The target is the arsenate-mycothiol transferase ArsC1. Its binding site combines one face of a helix near the C-terminus with a neighbouring strand and the loop that follows that strand. The binder is a 72-residue minibinder that presents two helices to this surface. All structures and binding outcomes here are predicted by computation rather than measured.

Target sequence: MAKPRVLFLCNANSARSLMGEALLRHLAGDRFEAFSAGTEPDRPHEMTLEALRKQNIETSGLASKSLDDFAGQHFDTVIVLCDKAQQACRDWQGSRDEHLYWDIRDPRHIERDNAYEQALQEIRQRLSLWLQLKAHDDRR

Starting binder sequence: QKKRELTKEFVDKMFYYGNIAYNYLQKQKKELENSDDDDEDAIKRFLSNLATVLQVMENSLKKFKKEFAALQ

Co-folded model of the target and the binder:
């Protein structure tokens, strides 16, 4: 059976959306296929990778990708993590069944030692709730 | 019969989501009754959790309407 496909989208695909991809794969990779992209992709930020590793979450294979690389594809759920990505998603040439918007502050613009850990924890909390909601959909 | 079955699934799902939303509302109501101090982070978490449940419910309704209209 094909796993539902979930796309996390932010601007740079260097922090928030990579955190979402890695977290979903870690928490529920047997049930969902996790992806991430950026509207203006850069590269994985080292502090993103460090925050994930501190939580024992696998980081191998994480890469920053353009939303345009997914043009024409279908995702069961798209989760947008910033306003700029929300606007880009409206013009995107793919399709989705479910669209969620989680306004997560960009850790790159927060001058605190734990900004990336805080972003990771916030995304984990929202994702855990989403997984709880989706647990009903998995019953037959 | 397929429309009735689709509706049963939708209603069950909406009760499941609705109970989760209700629990967040009850928790926040109790915290407002038991504390004079504002915990801005707790309020933001409450708002984000409620918003997530509402978004999932709205998406589910849109999907149901589409599937219901497509039957027969």
């Amino acid at each position: 059976m094909a796993k539902p496909r979930v796309l996390f989208l932010c601007n740079a695909n260097s922090a928030r959306s990579l955190m979402g991809e890695a977290l979903l794969r870690h928490l529920a990779g047997d049930r969902f296929e996790a992806f991430s992209a950026g509207t203006e992709p850069d590269r994985p930020h080292e502090m993103t990778l460090e925050a994930l590793r501190k939580q024992n979450i696998e980081t191998s294979g994480l890469a920053s990708k353009s939303l345009d690389d997914f043009a024409g594809q279908h995702f069961d759920t798209v989760i947008v993590l910033c306003d700029k990505a929300q606007q880009a998603c409206r013009d995107w040439q793919g399709s989705r069944d479910e669209h969620l918007y989680w306004d997560i502050r960009d850790p790159r613009h927060i001058e605190r030692d734990n900004a990336y850990e805080q972003a990771l924890q916030e995304i984990r909390q929202r994702l855990s709730l989403w997984l709880q909601l989706k647990a009903h959909d998995d019953r037959r | 019969q397929k429309k009735r079955e689709l509706t049963k699934e939708f209603v069950d799902k909406m009760f499941y989501y609705g109970n989760i939303a209700y629990n967040y509302l009850q928790k926040q109501k109790k915290e407002l009754e038991n504390s004079d101090d504002d915990d801005e982070d707790a309020i933001k978490r409450f708002l984000s959790n409620l918003a997530t449940v509402l978004q999932v419910m709205e998406n589910s309704l849109k999907k149901f309407k589409k599937e219901f209209a497509a039957l027969q």

Each variant is made from, and compared with, the best design so far, called the reference. The starting binder is the first reference. Residues numbered above 72 belong to the target, and all others mentioned belong to the binder.

## Variant 1: K13N/Y17F/I20Q/Q55E

The predicted outcome of K13N/Y17F/I20Q/Q55E is a large loss of binding. In the reference, K13 and Y17 on the first helix engage target D137 through a salt bridge and a hydrogen bond, while I20 rests against Q132 and L133. On the second helix, Q55 lies against L100 and hydrogen-bonds to the Y101 backbone. The variant cannot be placed reliably on the target. Removing both partners of D137 is a plausible cause, but the four effects cannot be separated.

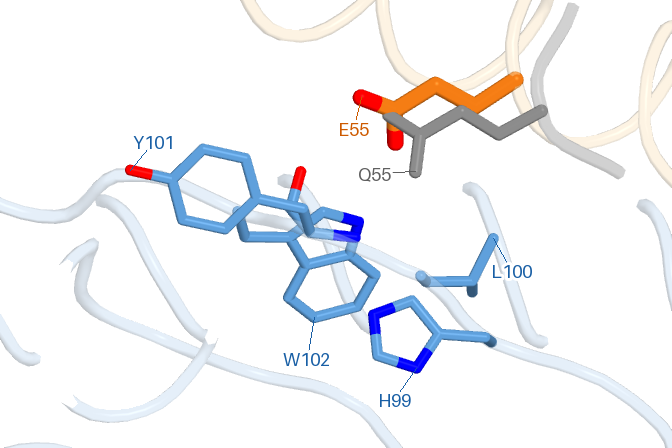
Q55E near target L100 and Y101, with the old side chain in gray, the new one in orange and target residues in blue. Dashes in these pictures mark polar contacts in a single prediction; the text goes by what most predictions agree on, which may be fewer bonds.

## Variant 2: Y17A

The Y17A variant's affinity is estimated to be lower than that of the reference. Tyrosine both covers target L133 and hydrogen-bonds to D137, whereas alanine only grazes L133 and has no polar group to offer. Binder K13, I20 and V53 also lose contacts, which suggests that the damage spreads beyond the replaced residue.

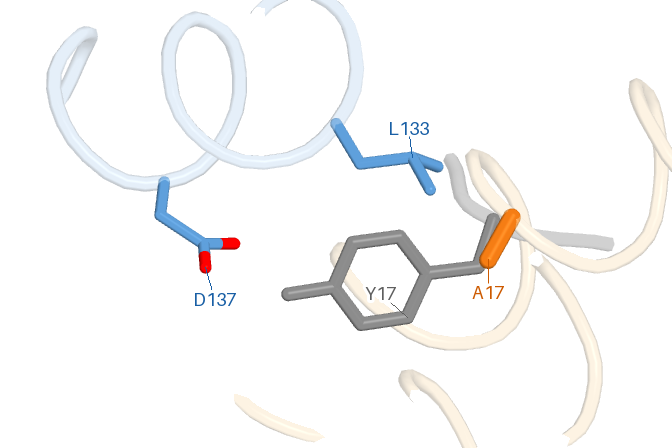
Y17A beside target L133 and D137.

## Variant 3: I20A

In brief, the prediction for I20A is much worse. Isoleucine fits against target Q132 and L133, while alanine scarcely reaches L133. On the second helix, T52 loses its packing with L129 and V53 with L133, although S48 gains a hydrogen bond to R126. In this design, the isoleucine appears to help seat both helices.

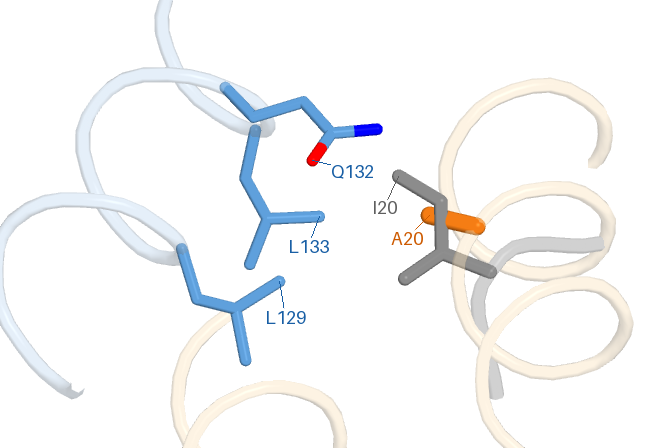
I20A beside target L129, Q132 and L133.

## Variant 4: K13T/Y24V/V53M/N59H

The modelled effect of K13T/Y24V/V53M/N59H on binding, judged against the reference, is a reduction. T13 hydrogen-bonds to target H136 but gives up the D137 salt bridge. V24 retains little of the tyrosine's contact with L129, and M53 keeps L129 but loses L133. At the target strand, H59 bonds to the backbone of D97 instead of H99, and Q55 loses its bond to Y101. The losses seem to outweigh the gains, though no single replacement can be blamed.

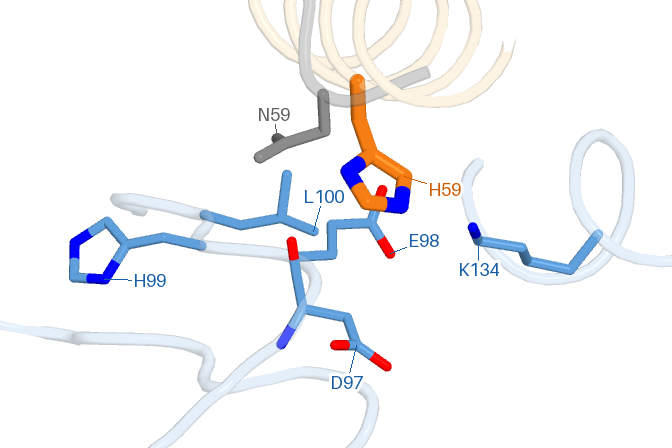
N59H near target D97, E98 and H99.

## Variant 5: K13Y/Y17M/I20N/N59R

The computed outcome of K13Y/Y17M/I20N/N59R is a severe loss of binding. These replacements remove the two side chains bonded to target D137, put a polar amide beside L133 and displace the asparagine bonded to the H99 backbone. Any of these could matter, but there is no dependable model of the complex to decide among them.

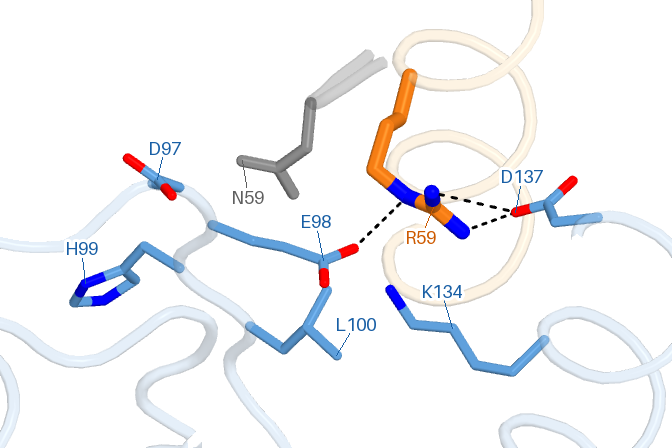
N59R near target D97, E98 and H99.

## Variant 6: R45N/V53L/V56K/N59Q

The affinity of R45N/V53L/V56K/N59Q is estimated to be far below that of the reference. There, V53 and V56 both meet target L133, N59 bonds to the strand and R45 only brushes Q125. Burying a lysine against leucine would be costly, but this remains conjecture, because four residues change and the variant's placement is uncertain.

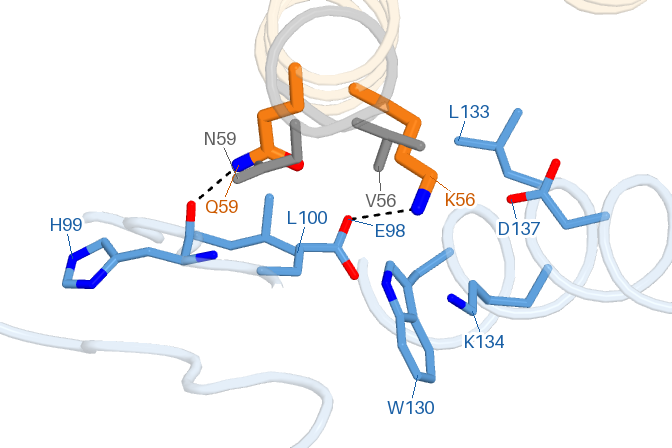
V56K and N59Q near target E98, H99, L100 and L133.

## Variant 7: I20L

The computed verdict on I20L is much worse. Leucine has the same volume as isoleucine but branches one carbon farther from the backbone, and its contact with target Q132 and L133 is only marginal. Shape may matter in this setting, although so small a change in contacts does not fully explain so large a loss.

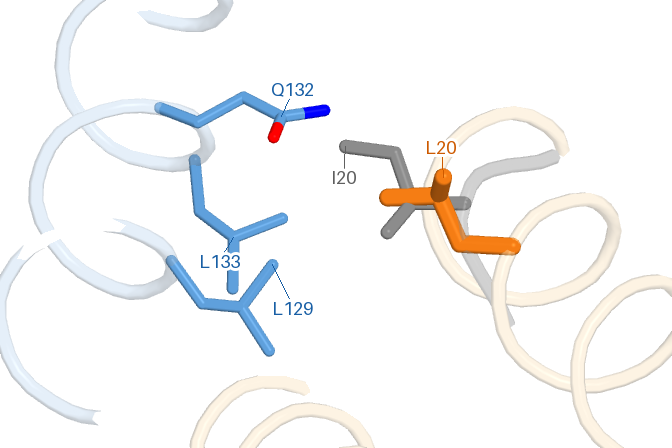
I20L beside target L129, Q132 and L133.

## Variant 8: D12E/Y17F/Q55E/N59L

The expected effect of D12E/Y17F/Q55E/N59L is a sharp reduction in binding. D12 lies at the fringe, near target H136, but Y17, Q55 and N59 all form hydrogen bonds in the reference. Phenylalanine lacks the hydroxyl that reaches D137, and neither glutamate nor leucine has a side-chain amide to offer the strand. No trustworthy arrangement emerges to test these explanations.

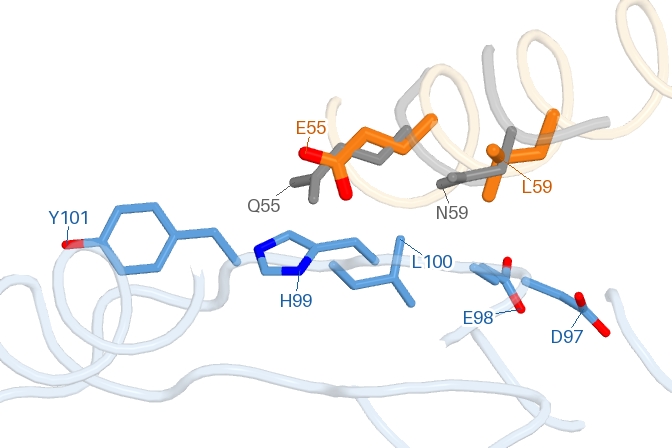
N59L and Q55E along target residues D97 to Y101.

## Variant 9: Y17K

The predicted outcome of Y17K is no real change in binding. Lysine lies against target L133, hydrogen-bonds to its backbone and forms a salt bridge with D137, while contacts elsewhere are both gained and lost. A long hydrocarbon stem with a polar tip apparently performs both of tyrosine's jobs. The reference keeps Y17.

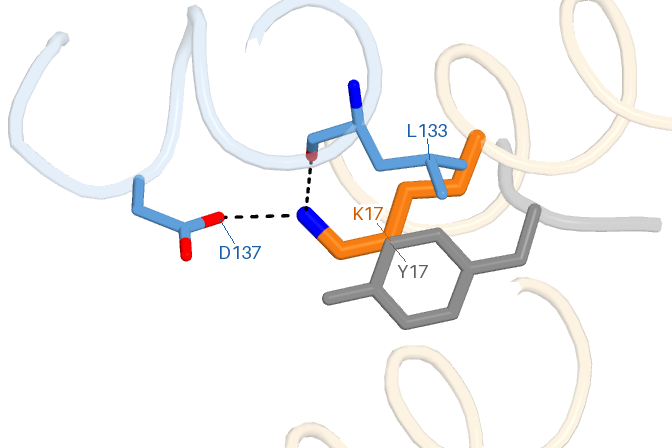
Y17K beside target L133 and D137.

## Variant 10: Y17R/T52I/V53F/Q55Y

The Y17R/T52I/V53F/Q55Y variant's affinity is estimated to be much lower than that of the reference. Besides changing a partner of target D137, it removes the T52 hydroxyl bonded to W102 and introduces aromatic rings where V53 meets L129 and L133 and where Q55 meets the strand. Crowding is possible, but the complex is too uncertain to show it.

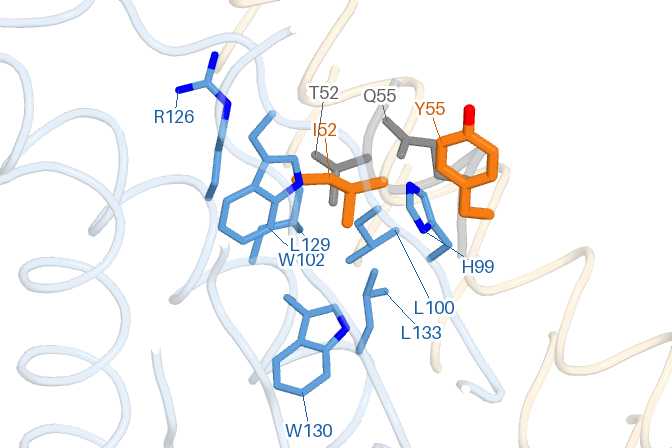
T52I and Q55Y near target L100, W102 and L129.

## Variant 11: K13G

In a word, the prediction for K13G is worse. Lysine lies along target H136 and pairs with D137, whereas glycine keeps only a faint contact with H136. The missing salt bridge is a likely cause, and glycine's flexibility may also weaken the helix.

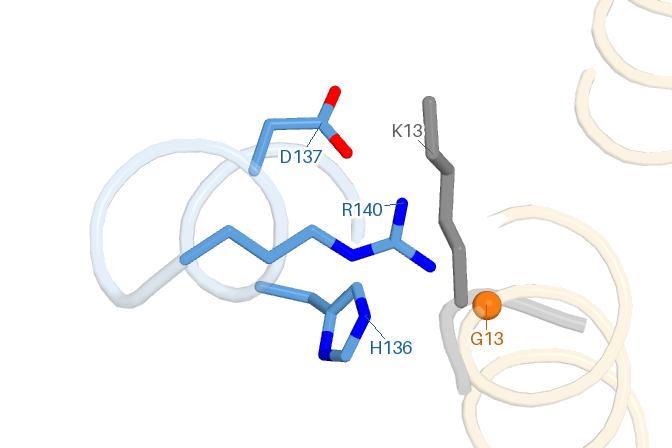
K13G near target H136, D137 and R140.

## Variant 12: Y17H

Judged against the reference, the computed effect of Y17H is a reduction in binding. Histidine still sits against target L133 and adds a hydrogen bond to its backbone, but it makes no bond to D137. Taken with the alanine and lysine variants, this suggests that position 17 needs to reach the aspartate as well as cover the leucine.

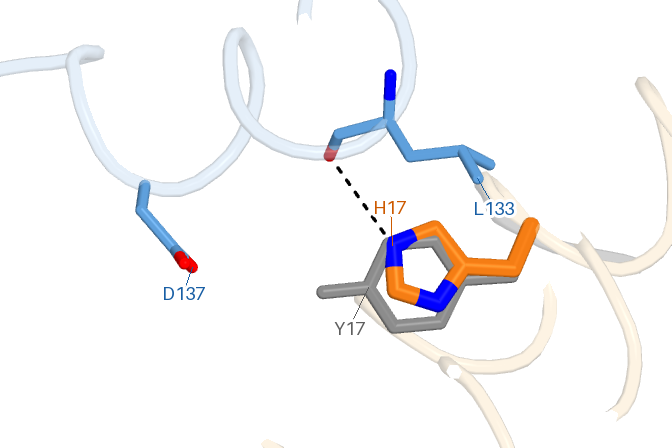
Y17H beside target L133 and D137.

## Variant 13: V56Y

The modelled outcome of V56Y is a large loss of binding. Valine contacts only target L133, while tyrosine also reaches D137 and hydrogen-bonds to E98. On the first helix, however, Y16 and I20 lose their packing with L133, and K13 with H136. Despite several new contacts, the ring seems too bulky to fit without disturbing its neighbours.

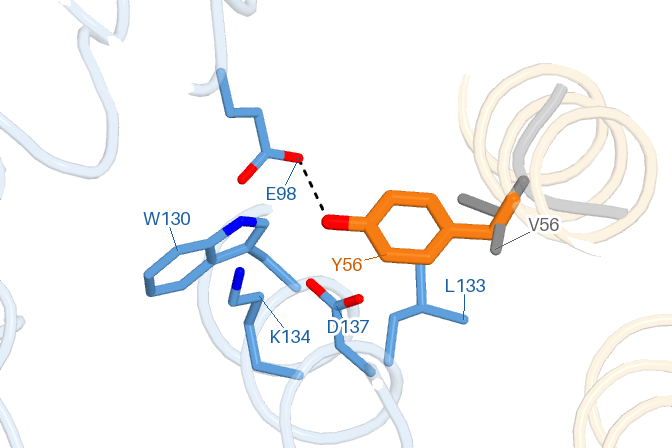
V56Y near target E98, L133 and D137, with the old binder superimposed on the new pose.

## Variant 14: R45Q

The R45Q variant's affinity is estimated to be close to that of the reference. Both side chains merely skim target Q125, so there is probably little to lose here. The hydrogen bond from binder T52 to W102 disappears without evident cost. R45 is retained.

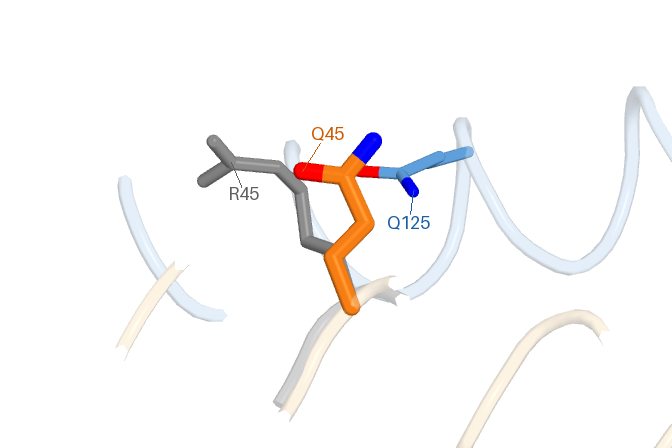
R45Q beside target Q125.

## Variant 15: A21G/E31L/K44R/V56L

In a word, the prediction for A21G/E31L/K44R/V56L is better. K44 has no steady target contact, but R44 forms a salt bridge with E122, hydrogen-bonds to the D103 backbone and lies against R105, as arginine's broad guanidinium group allows. L56 extends valine's contact with L133 to L100 and L129, spanning the target's strand and helix. G21 makes no lasting contact, and L31 only grazes Q125.

Nearby, binder D41 gains a salt bridge with R105, R45 meets E122 and Y24 meets Q125, while N49 and T52 lose contacts. R44 and L56 are the likeliest contributors, though neither is tested alone. All four replacements are carried into the new reference.

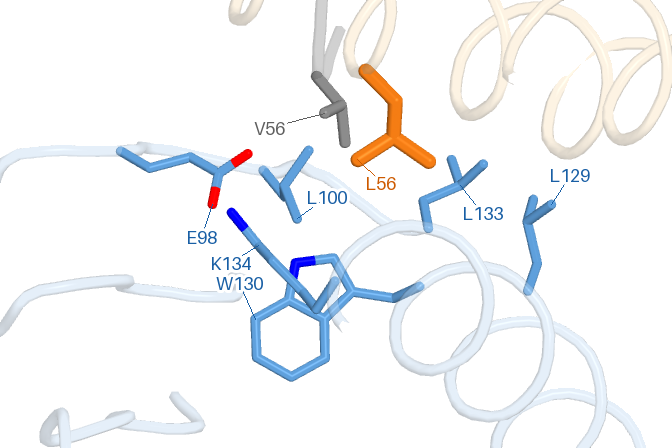
V56L among target L100, L129 and L133.

## Variant 16: K13P/Y16L/Y24I/V53F

The predicted effect of K13P/Y16L/Y24I/V53F, judged against the new reference, is a steep reduction in binding. Proline removes the salt bridge to target D137 and tends to break helices. The variant also loses the Y16 ring against L133 and H136 and the Y24 ring against Q125 and L129, while adding bulk near L129 at position 53. Without a reliable structure, the loss cannot be apportioned.

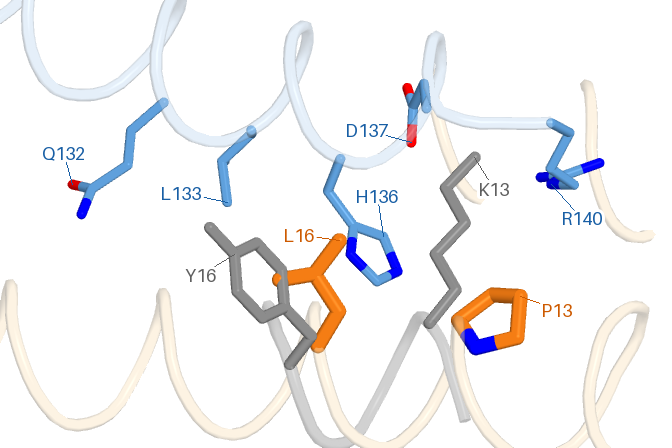
Y16L and K13P near target L133, H136 and D137, with the variant superimposed on the earlier design's pose.

## Variant 17: I20A

The computed outcome of I20A in the current reference is a gain in binding. Alanine exchanges isoleucine's packing on target Q132 and L133 for light contact with these residues and L129. Y16 now hydrogen-bonds to Q132, Y17 settles against D137 and D41 adds a salt bridge with R112, although K13 loses its packing with H136 and N49 with R126.

The same replacement is strongly unfavorable in the starting binder, so its effect depends on the four replacements made since. Perhaps those anchor the second helix well enough that a smaller residue can let the first helix settle differently. This variant becomes the reference.

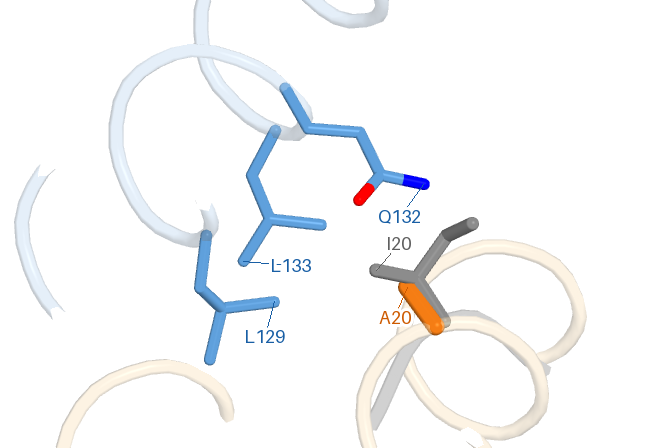
I20A beside target L129, Q132 and L133.

## What the target asks of a binder

The best design carries I20A/A21G/E31L/K44R/V56L. It is predicted to bind far better than the starting binder, and its interface is modelled with confidence.

Final binder sequence: QKKRELTKEFVDKMFYYGNAGYNYLQKQKKLLENSDDDDEDAIRRFLSNLATVLQLMENSLKKFKKEFAALQ

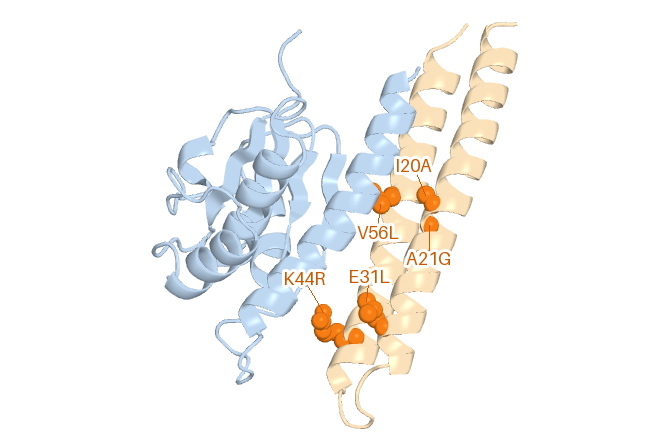
The final complex, with the target in pale blue, the binder in pale orange and side chains that differ from the start as orange spheres.

The predictions favor a hydrophobic centre over target L100, L129 and L133, bordered by polar contacts. On the binder's first helix, they favor lysine at 13 to pair with D137, and tyrosine or lysine at 17 to span L133 and D137. Tyrosines at 16 and 24 cover the target helix, though neither is tested alone.

On the second helix, the best model places a medium-sized aliphatic residue at 56 and amides at 55 and 59 to bond with the strand backbone. Small polar residues at 48, 49 and 52 hydrogen-bond to R126, while D41 pairs with R105 and R112, and R44 with E122.

The predictions disfavor giving up the bonds to D137 or placing a bulky tyrosine at 56. Position 20 has no fixed preference: isoleucine is favored in the starting binder and alanine in the remodelled one, so a rejected replacement can be worth revisiting once its surroundings change.